Designing a minibinder for a Kordiimonadales SRPBCC domain protein

A tryptophan on a helix near the C-terminus marks this site on the target, an SRPBCC domain-containing protein from Kordiimonadales. Methionine and leucine side chains lie nearby, bordered by acidic residues.

Target sequence: MQDITRKLWIDAPIETVWSYLADPVKLGRWLMRVDGPLKAGERFRFVYDATKIQCGDGEVACHVREMTPPRRFVFNWTFTEIAGVDTLVAIDLASVNGGTDLTLTHSGWGAVAEAVRAEQVESHSDGWAEHLAIMEELITGKSVVGWEDRMLAALKAG

Starting binder, 87 residues: MEGKRRRLLRLIGFMIIMLHNELNFASPEERPEKLRFIAFLQGQYRKTQAAAALPEAEMARALAIYRQETIDRLEEHRAFMRRVRSQ

The two are predicted to dock like this:
Amino acid sequence: MQDITRKLWIDAPIETVWSYLADPVKLGRWLMRVDGPLKAGERFRFVYDATKIQCGDGEVACHVREMTPPRRFVFNWTFTEIAGVDTLVAIDLASVNGGTDLTLTHSGWGAVAEAVRAEQVESHSDGWAEHLAIMEELITGKSVVGWEDRMLAALKAG
Amino acid sequence: MEGKRRRLLRLIGFMIIMLHNELNFASPEERPEKLRFIAFLQGQYRKTQAAAALPEAEMARALAIYRQETIDRLEEHRAFMRRVRSQ
């Protein structure tokens, strides 16, 4: 089983965290630009710029399966490198200790061709951890602008 | 030396991811610079991957060069962003 699970507690009210899933502008600040409606039964895409950068082919096709404010957002996730196999992303929120527990699962990898499966699972697992950290920083008031300074220091350290 | 190569790959990869995310809300003024920086970093990533085939002393020299080039380019990017945002 190569399902991805990420869990974090965010020091913010559930409605605030939910807005970073349900508002396409806010979602685009931490994941990818949204093209299309974020509404149950509707299709949308996450899009990169037209450069077709090798971190993906620049688009992820999605189909919203469930959107139950403020608790649950579920959508299919497919792209060229997995030959259109529909994987499934489910994000669940719960109010806990004055903040929000977020659980993200990304499943359906078993149908992806063996030749690329392990690489794609690992890449997405790492990517979700990184993108969720950006979202948490945006929500709690930390600036993502500081990554440049952090990377400069890391590069200089050798 | 392989450890240093893998570390440099991780740092370059992280910067590519951050820049891709920033493209989601980059202004028209910022966007060409971010795209140029991504392209530069992709080149650095490929060169750093290829360095695995080099003898150890040659790898060490190549990695030092690639790291310094990446430092210089990141400094250039930071200066650009400060200029754009001071306006």

All structures and binding changes described here are computed, with none measured at the bench.

The starting binder lays helices 1 and 3 against that tryptophan, target W147, and the stretch following it. Each mutant alters the incumbent, the best design so far, and is compared with it. Replacements are always in the binder.

1. M18I+Q42R. Binder M18, in helix 1, rests against target I134 and W147, while Q42, in helix 2, grazes target I53 and Q54. Under this pair, the predicted interface becomes neither stronger nor weaker. Isoleucine keeps both hydrophobic partners, and arginine reaches target K52 and I53. Binder H77 loses its hydrogen bond to target E148, so gains and losses may cancel.

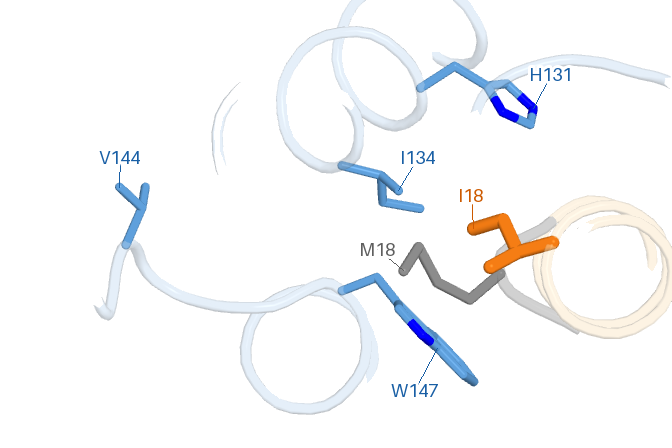
M18I beside target I134 and W147, with the old side chain gray, the new one orange and target residues blue. Throughout, dashed lines are the polar contacts of just the one model drawn; the text goes by what most predictions agree on, which may be fewer bonds.

2. L11M+I17T. In helix 1, L11 lies against target M151, A154 and L155, and I17 brushes target H131. What happens to predicted binding is that it stays put. The pose shifts and threonine meets target M32. Methionine retains the leucine's partners, suggesting that either hydrophobic side chain suits this patch.

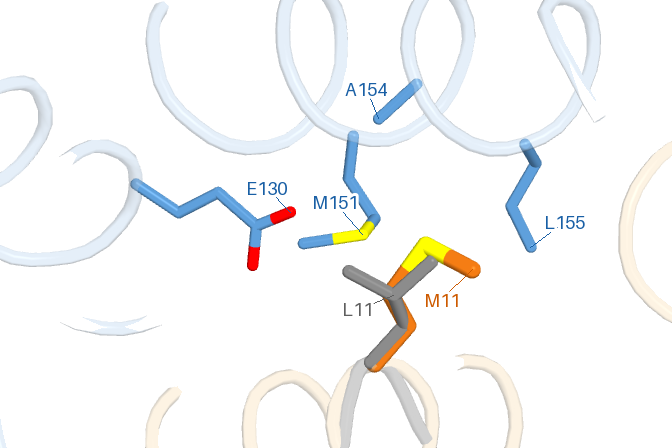
L11M near target M151, A154 and L155, with the old binder overlaid on the new pose.

3. R7Y+N21S. In helix 1, R7 hydrogen-bonds to the backbone of target A154, and N21 lightly contacts the target around L31 and I134. With these replacements included, the binder is predicted to track the incumbent closely. Both new side chains only skim the target, but the pose moves and binder R6 and F25 reach target E81 and G141, perhaps compensating.

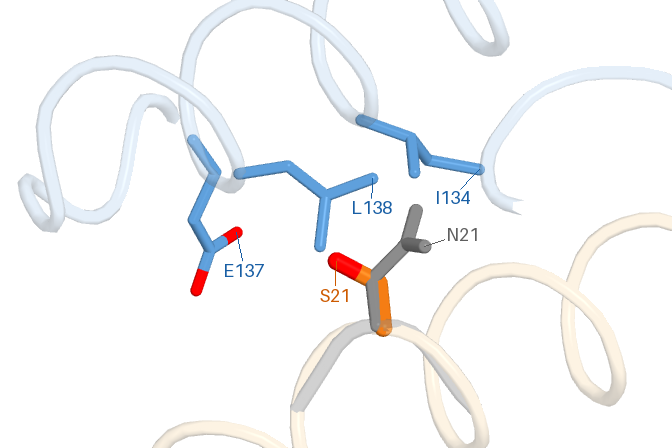
N21S near target I134, E137 and L138, with the old binder overlaid on the new pose.

4. H20N+R78F. H20, in helix 1, has no stable partner; R78, in helix 3, lies against target E148 and L152 and forms a salt bridge with target D149. Under this pair, the modelled interface becomes stronger. Asparagine grazes target V47 and Y48, and phenylalanine settles against D149. Losing the salt bridge, and the H77 hydrogen bond too, may cost little because exposed polar groups are also well satisfied by water. Neither replacement is tested alone, and both enter the incumbent.

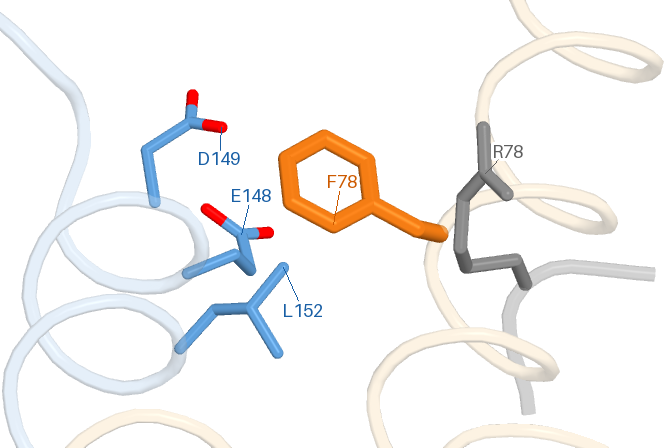
R78F beside target E148, D149 and L152.

5. R10M+Y45R. R10, in helix 1, contacts target S123 and forms a salt bridge with target D126. Y45, in helix 2, touches target Q54 and hydrogen-bonds to the backbone of target C55. Predicted binding goes down. Methionine still touches D126 but cannot pair with its charge, and arginine merely brushes target Y48. Binder N21 also loses the hydrogen bond it makes in the incumbent to the backbone of target L31. Any of these losses could be responsible.

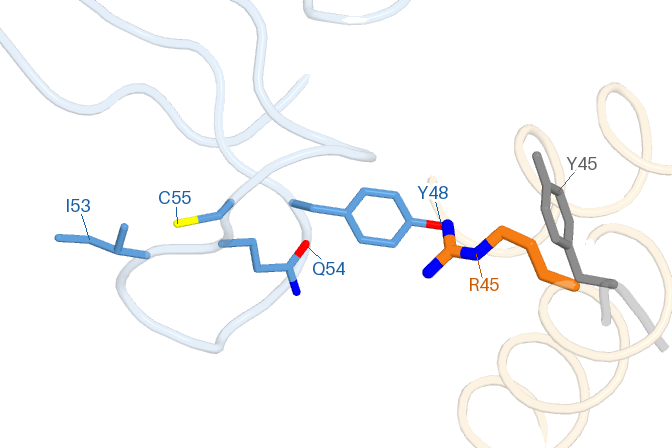
Y45R near target Y48, I53, Q54 and C55.

6. H77N+F78H. In helix 3, H77 grazes target E148 and F78 rests on target D149. As long as this pair is included, the binder is expected to underperform the incumbent. Asparagine remains marginal, while histidine touches E148 and hydrogen-bonds to D149. The added bond evidently does not ensure a gain; the larger, nonpolar ring may fit better.

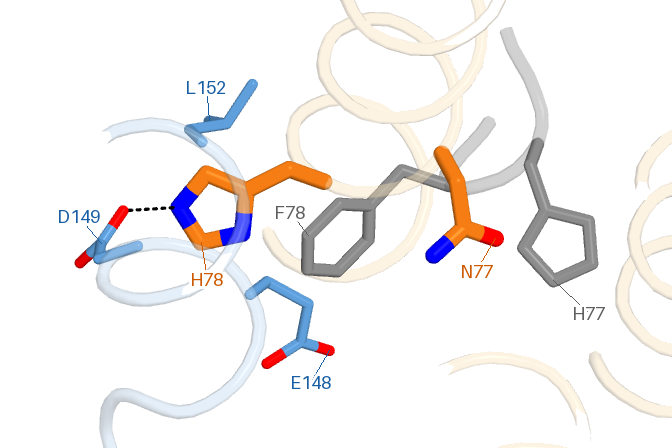
F78H and H77N beside target E148, D149 and L152.

7. Q42E+F78K. Binder Q42 brushes target T51, and F78 lies against target D149. Under these replacements, the computed interface weakens. Glutamate finds no lasting partner, and the bond from binder N21 to target L31 disappears. Lysine contacts target E148 and restores a salt bridge to D149, hinting that charge pairing here is no substitute for the ring.

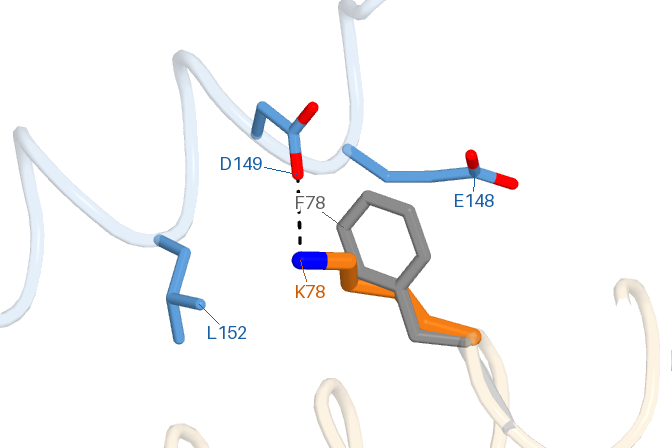
F78K beside target E148, D149 and L152, with the old binder overlaid on the new pose.

8. N20F+R67Y. Binder N20 skims target V47 and Y48. R67, in helix 3, lies along target L155 and G158 and hydrogen-bonds to the L155 backbone. Predicted binding holds steady. Phenylalanine reaches target D49, and tyrosine keeps both of the arginine's partners without the hydrogen bond. Covering this end of the target may matter more than bonding to it.

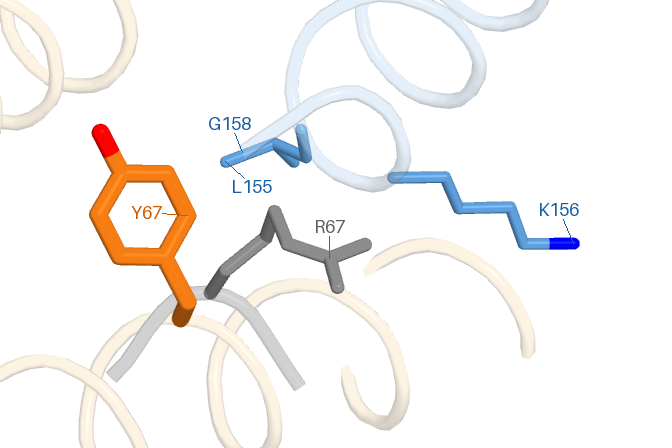
R67Y beside target L155, K156 and G158.

9. E22L+N24Y. In helix 1, E22 touches and hydrogen-bonds to target W147, although it sits near the like charge of target E148; N24 grazes target R33. With this pair, the binder is predicted to fall behind the incumbent. Leucine contacts target I134 and W147, and tyrosine meets target R29. Leucine cannot accept a hydrogen bond, and binder F14 also leaves W147, losses that may outweigh the relief of charge repulsion.

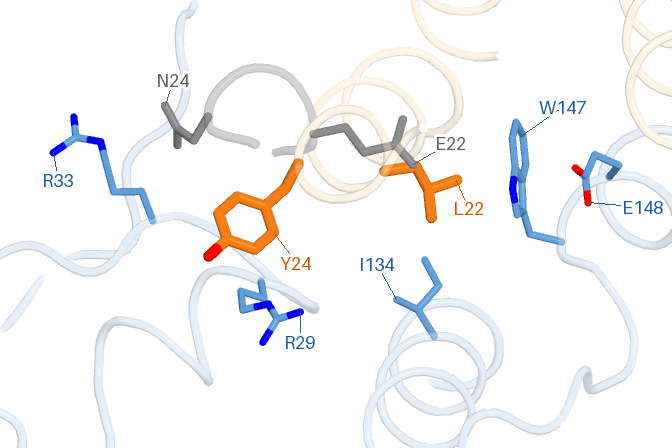
E22L and N24Y among target R29, R33, I134, W147 and E148.

10. F14E+R67T. F14, in helix 1, nestles among target E130, H131, W147 and M151, while R67 covers target L155 and G158. Under these replacements, the predicted interface becomes much weaker. Glutamate puts a negative charge beside E130, and the short threonine scarcely reaches L155. The pose shifts, and binder R7, R10 and N21 lose polar contacts. Repulsion and lost packing probably both contribute.

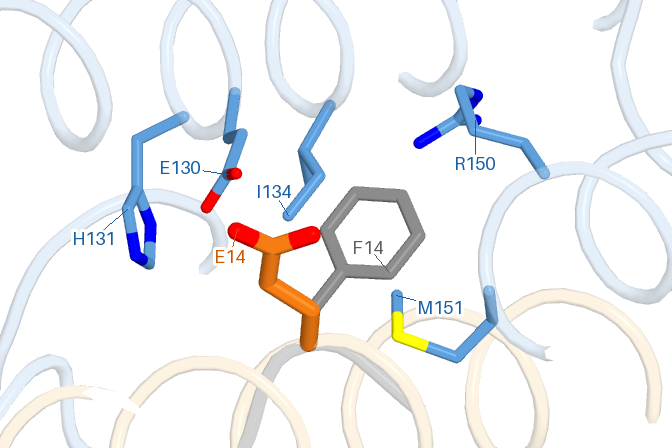
F14E among target E130, H131, I134 and M151, with the old binder overlaid on the new pose.

11. M1S+N24D. M1, at the binder's N-terminus, has no regular target contact, and N24 brushes target R33. What happens to predicted binding is that it goes up. Neither new residue holds a steady contact, so the contacts do not explain the gain. Attraction at a distance between aspartate and R33 is only a possibility. Both replacements are carried forward.

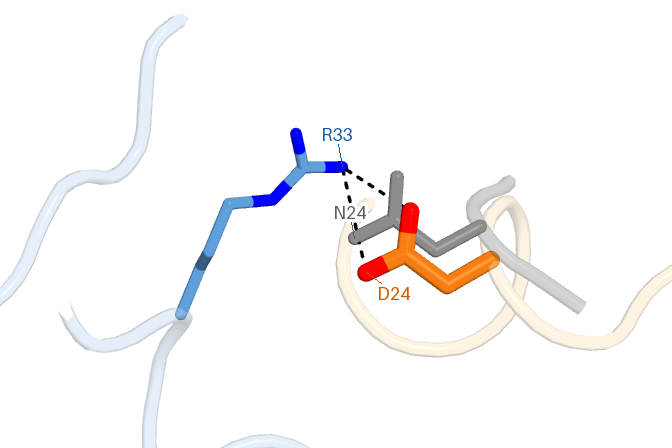
N24D with target R33.

12. Q42L+R85W. Neither Q42 nor R85, late in helix 3, consistently touches the target in the incumbent. With this pair included, the binder is expected to underperform it by a wide margin. Leucine gains contact with target I53, tryptophan finds no partner, and binder R10 adds packing against target D126. These changes offer no clear explanation for so large a drop.

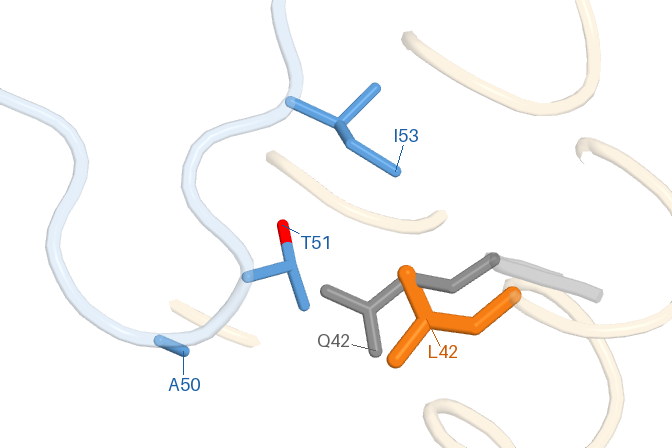
Q42L near target A50, T51 and I53.

13. G13S+N21F. G13, in helix 1, has no stable contact, whereas N21 hydrogen-bonds to the backbone of target G28 and L31. Under this pair, the modelled interface weakens greatly. Serine meets target C55, phenylalanine presses against target R29, W30, L31 and I134, and the pose shifts. The ring cannot make the amide's bonds and may be too bulky, given that the small serine was tolerated here in mutant 3.

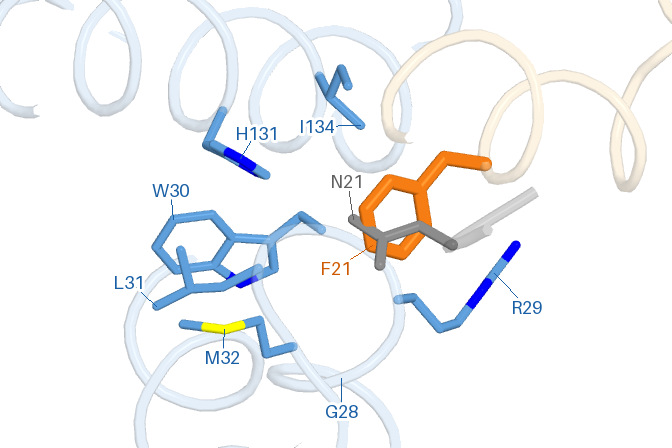
N21F among target G28, R29, W30, L31 and I134.

14. F14Y+N20P. Binder F14 contacts target E130, H131, W147 and M151, and N20 skims target V47 and Y48. Predicted binding drops sharply. Tyrosine keeps only H131 and M151, and proline has no lasting partner. Binder M18 and L19 both leave W147, and N21 loses its bond to target L31. Proline lacks the backbone NH a helix needs and may distort helix 1, though the tyrosine hydroxyl could also fit poorly.

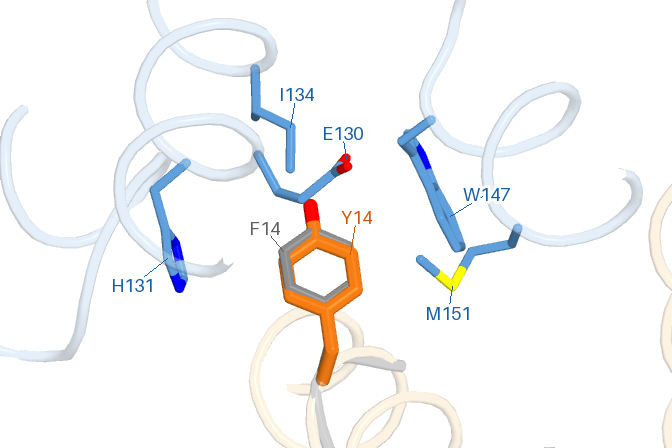
F14Y among target E130, H131, I134, W147 and M151.

15. M18V+Q49R. Binder M18 rests against target I134 and W147, while Q49, in helix 2, makes no steady contact. As long as this pair is included, the binder is predicted to outbind the incumbent. Valine keeps both partners, and arginine grazes target Q54. A compact side chain may seat well here, but isoleucine brought no gain in mutant 1, and the arginine could equally be responsible. Both replacements are kept.

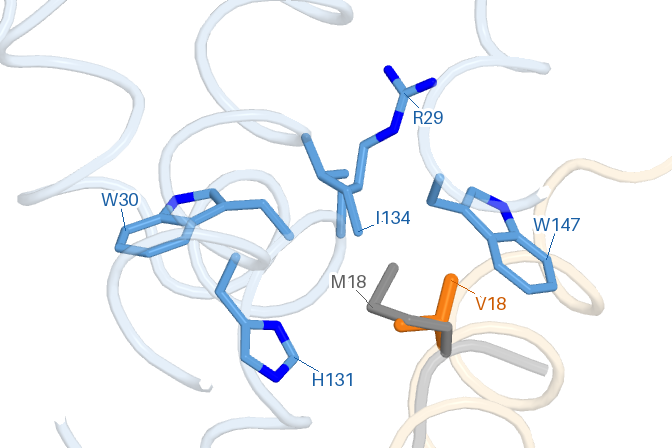
M18V near target H131, I134 and W147.

16. Q42K+F78R. Binder Q42 brushes target T51, and F78 lies against target E148 and D149. Under these replacements, the computed interface becomes far weaker. Lysine meets target I53, and the restored arginine regains target L152 and its salt bridge to D149. The pose shifts, however, and binder R6 loses a salt bridge to target E119. This fits a preference for phenylalanine at 78, although the lysine may share the blame.

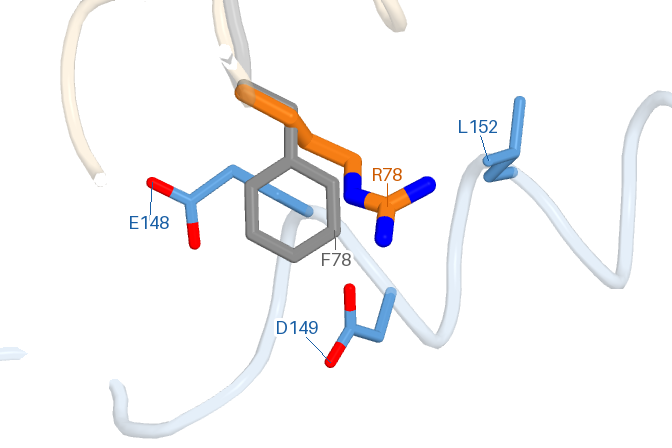
F78R beside target E148, D149 and L152, with the old binder overlaid on the new pose.

17. F25M+R85D. F25, in helix 1, leans on target R29, and R85 now forms a salt bridge with target E148. Predicted binding falls steeply. Neither new residue keeps a stable contact, and the shifted pose takes binder R6 from target E119 to E81. The likely causes are losing a ring against arginine and reversing a charge near an acidic patch.

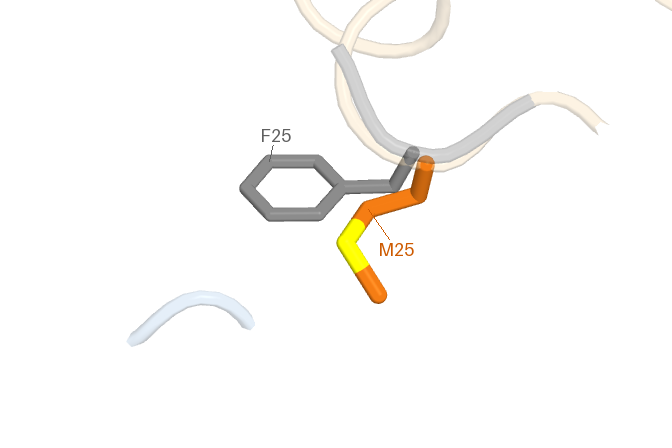
F25M with the old binder overlaid on the new pose and no target residue close enough to draw.

The best design is mutant 15, which carries M1S+M18V+H20N+N24D+Q49R+R78F. Its interface is modelled with confidence, and it is predicted to bind far better than the starting design.

Final sequence: SEGKRRRLLRLIGFMIIVLNNELDFASPEERPEKLRFIAFLQGQYRKTRAAAALPEAEMARALAIYRQETIDRLEEHFAFMRRVRSQ

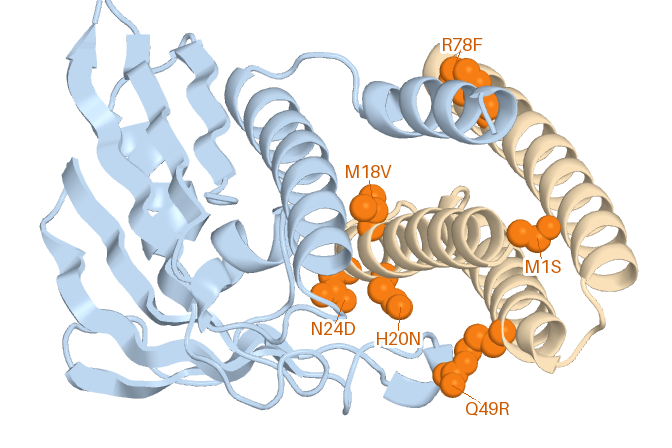
The final complex, with the target pale blue, the binder pale orange and side chains that differ from the start as orange spheres.

The predictions favor a hydrophobic core supplied by binder helices 1 and 3. L11, F14, M15, V18 and L19 cover target I134, W147, M151 and L155, while binder T70, I71 and L74 close over the stretch from target E148 to K156. Position 11 accepts leucine or methionine, 18 suits a hydrophobic residue as small as valine, and 14 fares best as phenylalanine.

Around that core, the models favor a small polar residue at binder 21 facing the target L31 backbone, a hydrogen-bond acceptor at 22 for target W147, and a large side chain at 67 by target L155. They favor phenylalanine at 25 and 78, against target R29 and D149 respectively. Binder R6, E75 and R85 add salt bridges to target E119, K156 and E148.

Because replacements came in pairs, each preference is an inference. The predictions argue against an acid at 14 or 85, proline within helix 1, bulk at 21, and trading the ring at 78 for a hydrogen bond or salt bridge.